Side-chain edits to a minibinder against a Herpetosiphon head-tail adaptor protein

Target, the head-tail adaptor protein from Herpetosiphon: MMAIDAHFNHRCEVQRAETTQDDYNTDILTWKTHLTDVACRLVIKEERVQRTDDAERAVITTYALMVRAGTDIQHGDRIVNLVIDGVATTGGYRIDQIKPRRAASQRHITCTVEYFHDRS

Starting binder, 89 residues: QSIYEKFDELVEILRKYLKDEDDDMLLLFRDFGMEMLEKNNLIVSEKNVKDLKKFMRKFFKENKNKDFDFEDKIDELIDKMIEIAKKLQ

The site on the target combines strand residues (R41 to K45, A64, M66, H108 and T110), helical residues I4 and H7, and loop residues M1, M2, F8, N9, K99, R101 and R107. Nonpolar side chains are thus mixed with several basic ones. All structures and changes in binding described here are computational predictions, not experimental observations.

Every edit is to the binder. Each step is built on and compared with the parent sequence, meaning the best design up to that point.

Step 1. L27F, in helix 2, is predicted to leave binding about the same. The starting binder has no reliable placement on the target, whereas in the variant F27 rests against target K45. An aromatic ring can lie along the hydrocarbon part of a lysine, but here that contact brings no clear advantage, and the edit is not kept.

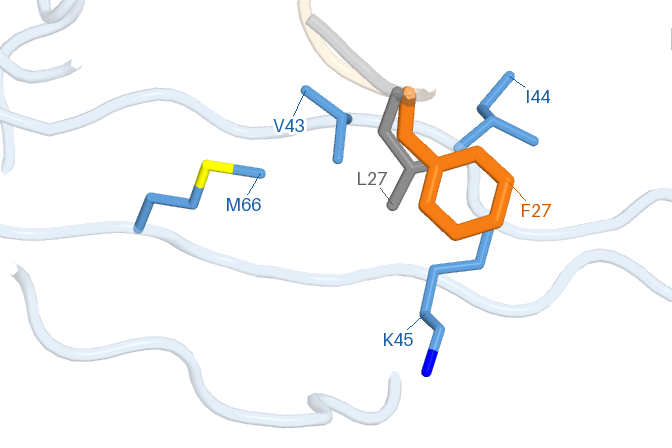
L27F near target V43, I44, K45 and M66, with the old side chain in gray, the new one in orange and target residues in blue. The close-ups each come from a single predicted structure, whose polar contacts are dashed; the text goes by what most predictions agree on, which may be fewer bonds.

Step 2. Y4F/E62K is predicted to boost binding. The binder now takes a defined position, with F4 in helix 1 against target I44 and E47, while K62 in helix 3 makes no lasting contact. Removing the tyrosine hydroxyl may help the ring settle beside the nonpolar isoleucine, although this step does not separate the edits. The variant becomes the parent sequence.

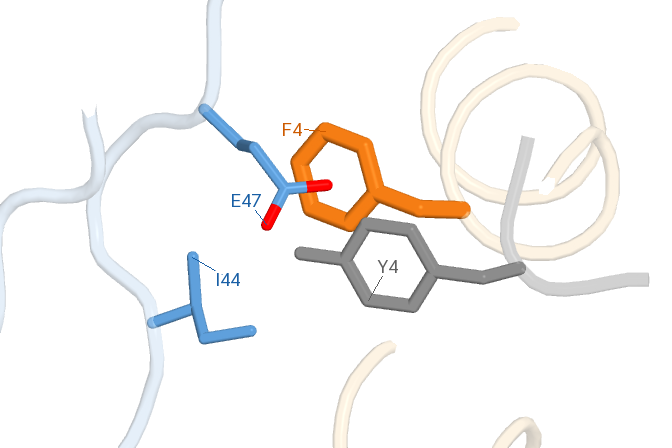
Y4F beside target I44 and E47.

Step 3. With E21W, predicted binding diminishes. In the parent sequence, loop residue E21 lies against target R102, but the variant cannot be placed with confidence. The edit removes a negative charge and adds the bulkiest side chain, and this step alone cannot say which matters. E21 is retained.

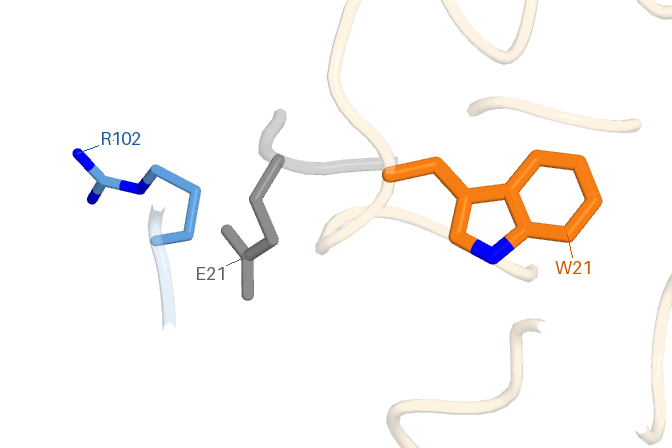
E21W and target R102, with the variant laid onto the pose of the parent sequence.

Step 4. L27R/E35S, both in helix 2, is predicted to diminish binding sharply. L27 only grazes target I44, K45 and M66, while E35 forms a salt bridge with target R41 despite lying near the like charge of target D85. The variant has no dependable pose. Putting arginine near a target lysine and removing a salt bridge could each be costly, and neither edit is kept.

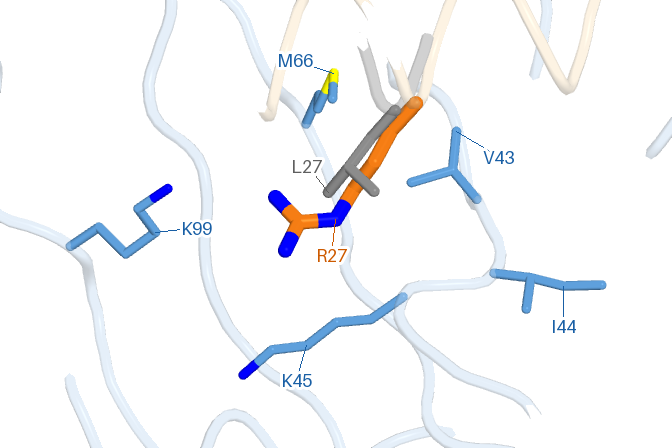
L27R among target V43, I44, K45, M66 and K99.

Step 5. F32Y/K62E makes little difference to predicted binding. In helix 2, F32 lies against target H7, whereas Y32 meets target R41. E62 touches target M2, where K62 has no stable partner. Elsewhere, binder D23 gains a salt bridge with target R102, and binder L27 settles on target V43. The added contacts yield no net gain, so the parent sequence stays. K62 appears dispensable, at least alongside Y32.

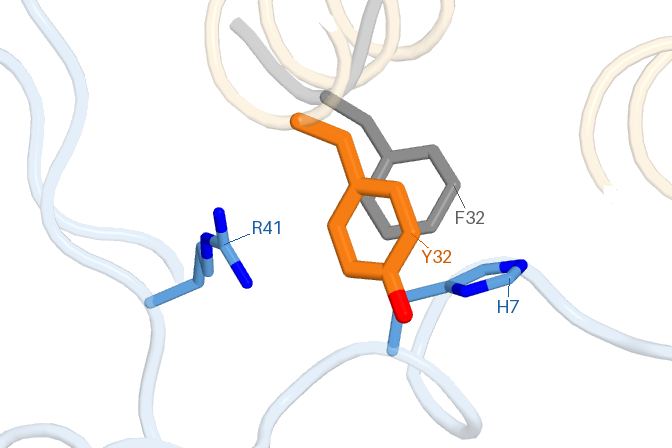
F32Y with target H7 and R41.

Step 6. The pair E21W/D31W is predicted to diminish binding. D31, in helix 2, forms a salt bridge with target R41 and lies against target V43, while E21 touches target R102. After the edits, the binder's placement is uncertain. Tryptophan cannot replace the aspartate's charge pairing, but E21W is unfavorable by itself, so the cost of D31W is unresolved. Both are dropped.

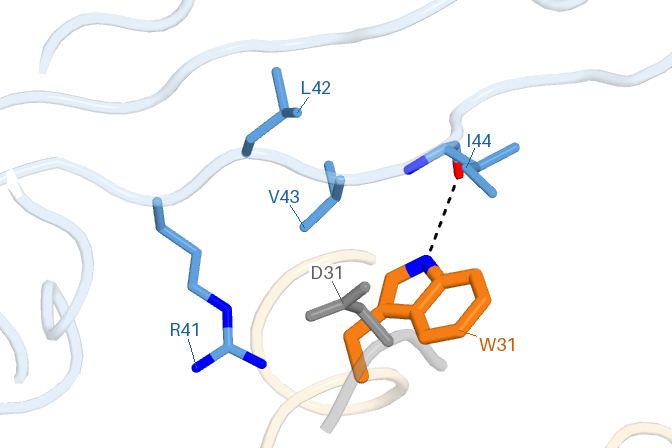
D31W alongside target R41, L42, V43 and I44.

Step 7. Binding is predicted to diminish with D24L. This helix 2 aspartate fits against target M66, H108 and T110, forms a salt bridge with target K99, and hydrogen bonds to the same H108 and T110. Leucine has a similar branched shape but can make none of the polar interactions, and the variant finds no reliable pose. The carboxylate therefore seems to be what suits this spot, and D24 stays.

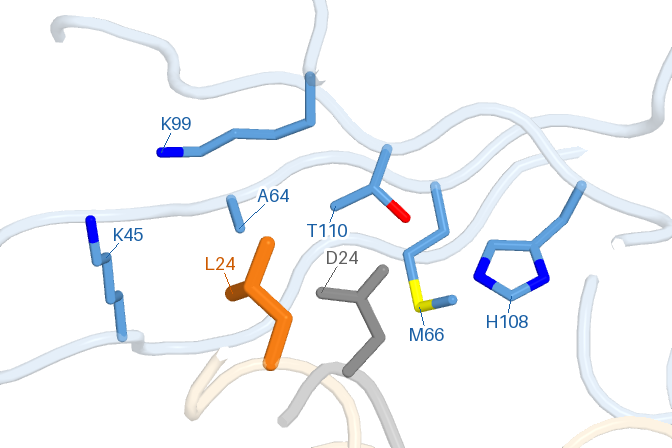
D24L among target K45, A64, M66, K99, H108 and T110.

Step 8. F4Y/K39Y is predicted to diminish binding. In the parent sequence, F4 contacts target I44 and E47, and K39 in helix 2 forms a salt bridge with target D85. Like the starting binder, which also carries Y4, the variant lacks a well-defined position. This fits a preference for phenylalanine, but the lost salt bridge is another possible cause. Neither edit is carried forward.

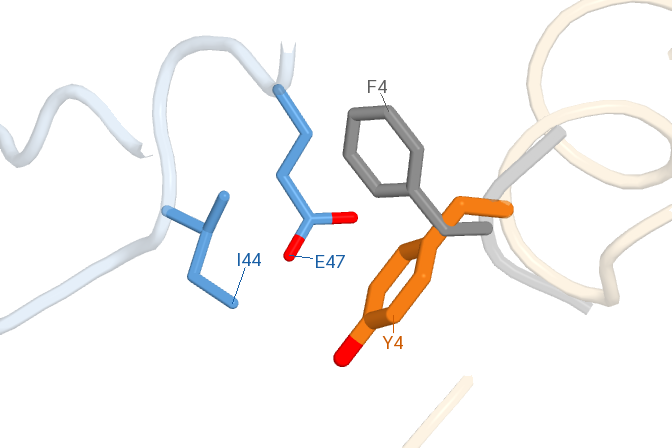
F4Y beside target I44 and E47.

Step 9. E21Y leaves predicted binding essentially unchanged. The contact of E21 with target R102 disappears, and Y21 finds no consistent partner. Neither that contact nor the negative charge seems necessary, which suggests that the result of step 3 reflects something particular to tryptophan, perhaps its size. The parent sequence is retained.

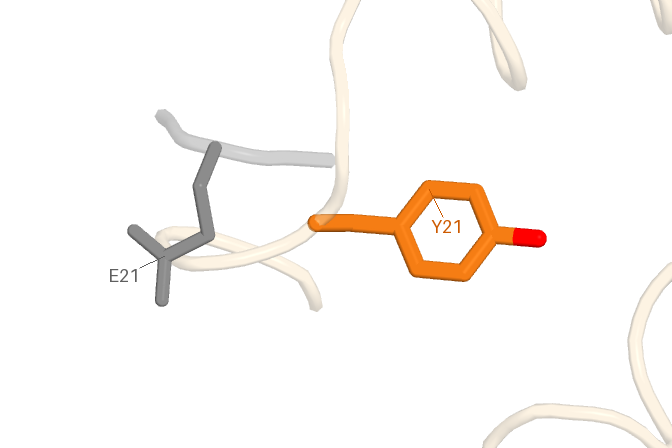
E21Y, with the earlier binder laid onto the new pose and no target residue near enough to draw.

Step 10. For F55W, in helix 3, the prediction is no appreciable change in binding. F55 rests on target H7, while the larger W55 only brushes it. Since the contact loosens without evident cost, it probably contributes little. The edit is not adopted.

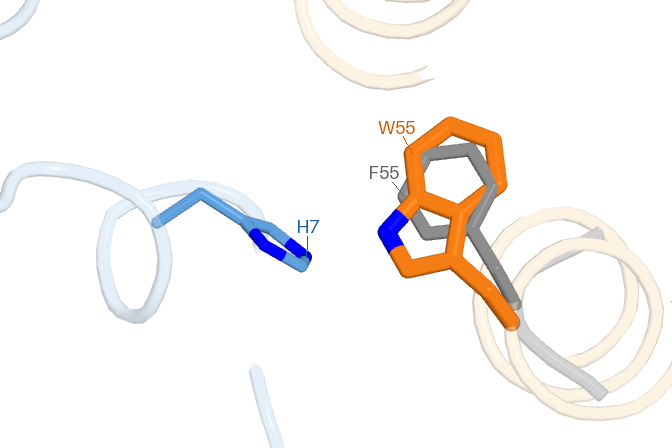
F55W next to target H7.

Step 11. F59Y, also in helix 3, is predicted to keep binding about level. F59 has no persistent contact, but Y59 lies against target A3, I4 and H7 and hydrogen bonds to that histidine, as its added hydroxyl would allow. Binder K62 also comes to touch target M2 and hydrogen bond to its backbone. These contacts do not explain the neutral result, though the cost of stripping water from polar groups may offset them. F59 stays.

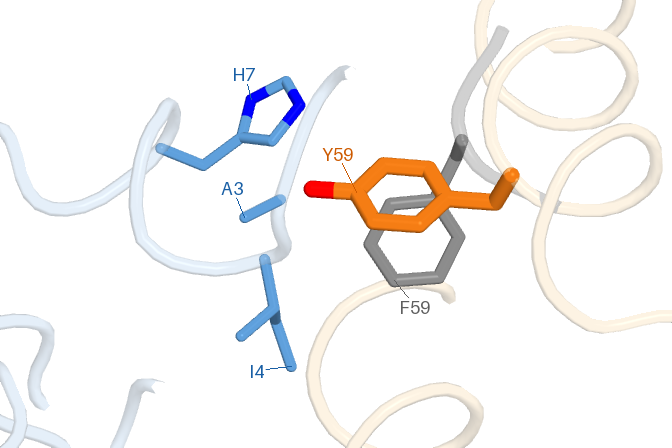
F59Y with target A3, I4 and H7.

Step 12. Together, L27A/F55W are predicted to diminish binding. L27 lightly touches target I44, K45 and M66, and F55 contacts target H7, whereas the variant cannot be positioned reliably. Because F55W alone is neutral, the likely cause is L27A or the combination. Alanine may be too short to cover the target strands. The parent sequence stands.

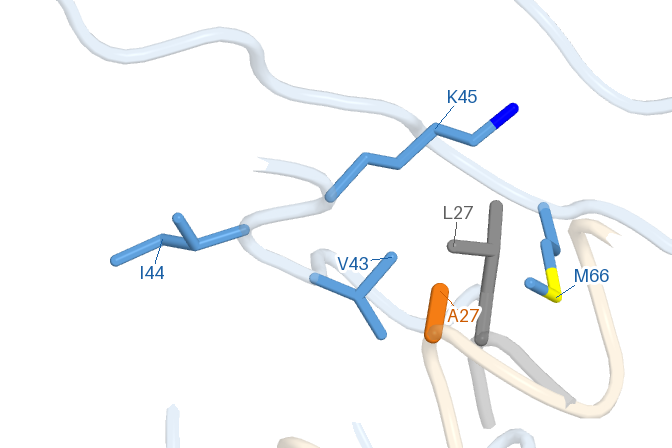
L27A facing target V43, I44, K45 and M66.

Step 13. E21I has no clear effect on predicted binding. Like tyrosine, isoleucine gives up the contact with target R102 and makes no stable one in its place. This loop position thus accepts an aromatic or a branched aliphatic side chain without benefiting from either, and E21 is again retained.

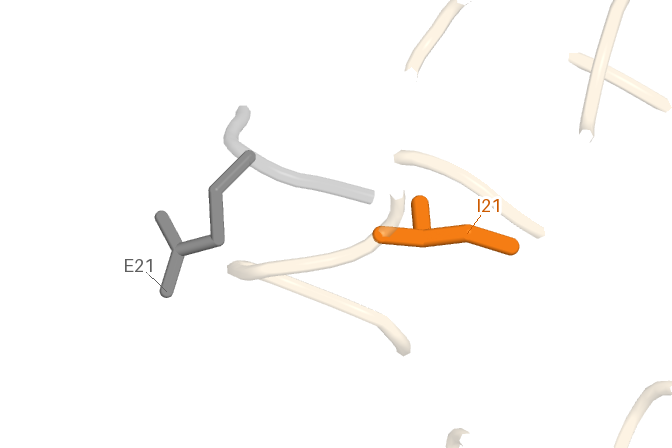
E21I, with the earlier binder overlaid on the new pose and no target residue within drawing range.

Step 14. L27F is predicted to boost binding strongly. Where L27 only skims target I44, K45 and M66, F27 sits against target V43, K45 and A64, and the binder shifts. Target K99 gains a hydrogen bond with the backbone of binder E21, a salt bridge with binder D23 and close contact with binder D24. In exchange, binder F4 leaves target E47, binder R30 loses its hydrogen bond to the backbone of target I44, and binder K39 loses its salt bridge with target D85. The broad ring plausibly covers the nonpolar strand surface better than leucine does. The same edit is neutral in step 1, so its benefit appears to depend on one or both edits of Y4F/E62K. This variant becomes the parent sequence.

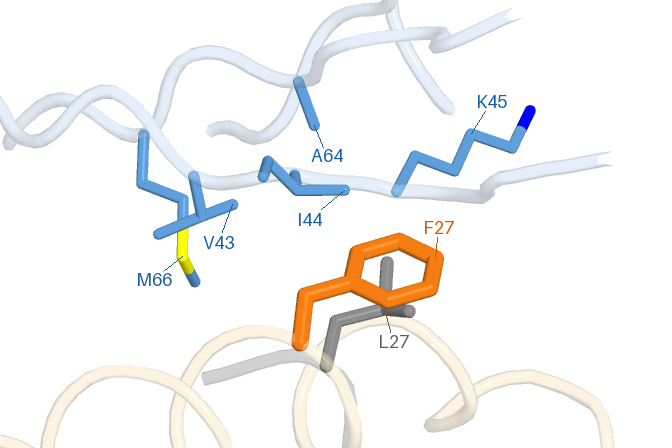
L27F facing target V43, I44, K45, A64 and M66.

Step 15. L28F, at the next position in helix 2, is predicted to boost binding. L28 contacts target H7 and M66, and F28 keeps these while also reaching target I4 and R41. The larger ring seems to fill more of the space between the target's helix and strands, apparently outweighing the loss of contact between binder F27 and target A64. The edit joins the parent sequence.

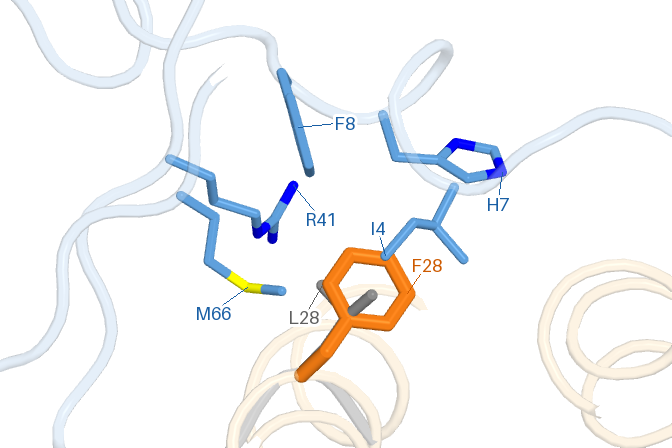
L28F among target I4, H7, F8, R41 and M66.

Step 16. With D23P/D31E, binding is predicted to diminish greatly. D23 forms a salt bridge with target K99, which P23 hardly reaches. E31 preserves the contact of D31 with target V43, but trades the salt bridge with target R41 for a hydrogen bond to the backbone of target I44. Binder D24 gains a salt bridge with target K99 while losing its snug fit against that residue and its salt bridge with target R101. The backbone hydrogen bond from binder E21 to target K99 also goes. Disrupted charge pairing is a likely cause, but the edits cannot be assessed separately, and both are discarded.

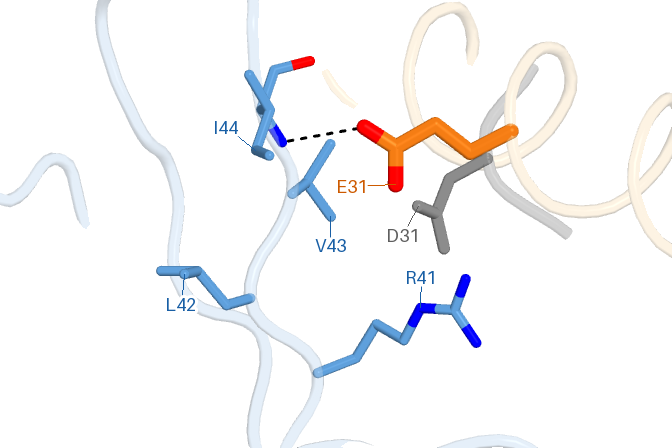
D31E alongside target R41, L42, V43 and I44.

Step 17. D72Y, in helix 4, is predicted to diminish binding severely. D72 touches target M1 and forms a salt bridge with target R107, while the variant has no trustworthy placement. A bulky neutral ring cannot supply that charge pairing and may also crowd the target's loops. D72 is retained.

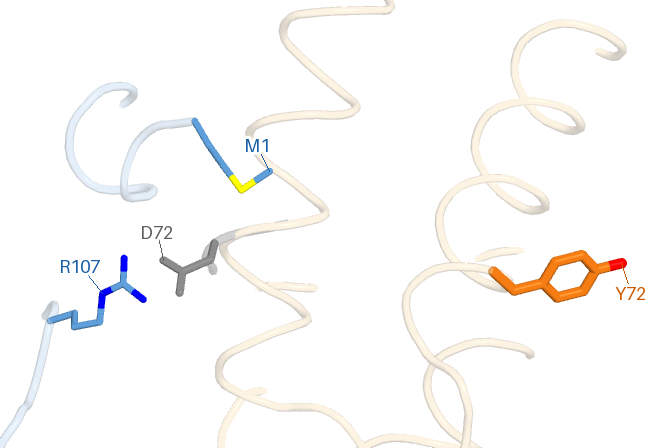
D72Y with target M1 and R107, the variant being laid onto the pose of the parent sequence.

The best design overall is that of step 15, carrying Y4F/L27F/L28F/E62K. It is predicted to bind far better than the starting binder, and its interface is modelled with confidence.

Final binder: QSIFEKFDELVEILRKYLKDEDDDMLFFFRDFGMEMLEKNNLIVSEKNVKDLKKFMRKFFKKNKNKDFDFEDKIDELIDKMIEIAKKLQ

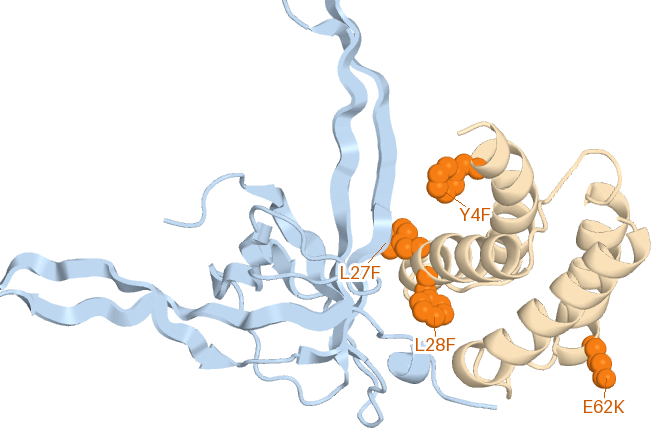
The whole final complex, with the target in pale blue, the binder in pale orange and side chains that differ from the start as orange spheres.

For this target, the predictions favor an aromatic center on binder helix 2, bordered by acidic side chains. Phenylalanine is preferred to leucine at binder position 27, against target V43 and K45, and at position 28, against target I4, H7, R41 and M66. Both gains arise with F4 and K62 present, although neither of those contacts the target steadily in the final model. Binder M25 and F32 extend the nonpolar contact over target I4 and H7.

Around this center, the favored design matches the target's basic residues with carboxylates. Binder D23 pairs with target K99, binder D24 with target R101, binder D31 and E35 with target R41, and binder D69, E71 and D72 with target R107. Single edits support D72 and D24 most directly, the latter also hydrogen bonding to target H108 and T110. The case for D23, D31 and E35 comes from combined edits, and that for D69 and E71 from contacts alone.

The predictions argue against replacing these acids with neutral side chains, against tryptophan at binder position 21 and, less directly, against alanine or arginine at position 27. Tyrosine or isoleucine at binder position 21 and the aromatic exchanges tried at 32, 55 and 59 are tolerated but bring no predicted gain in binding, even where they add contacts.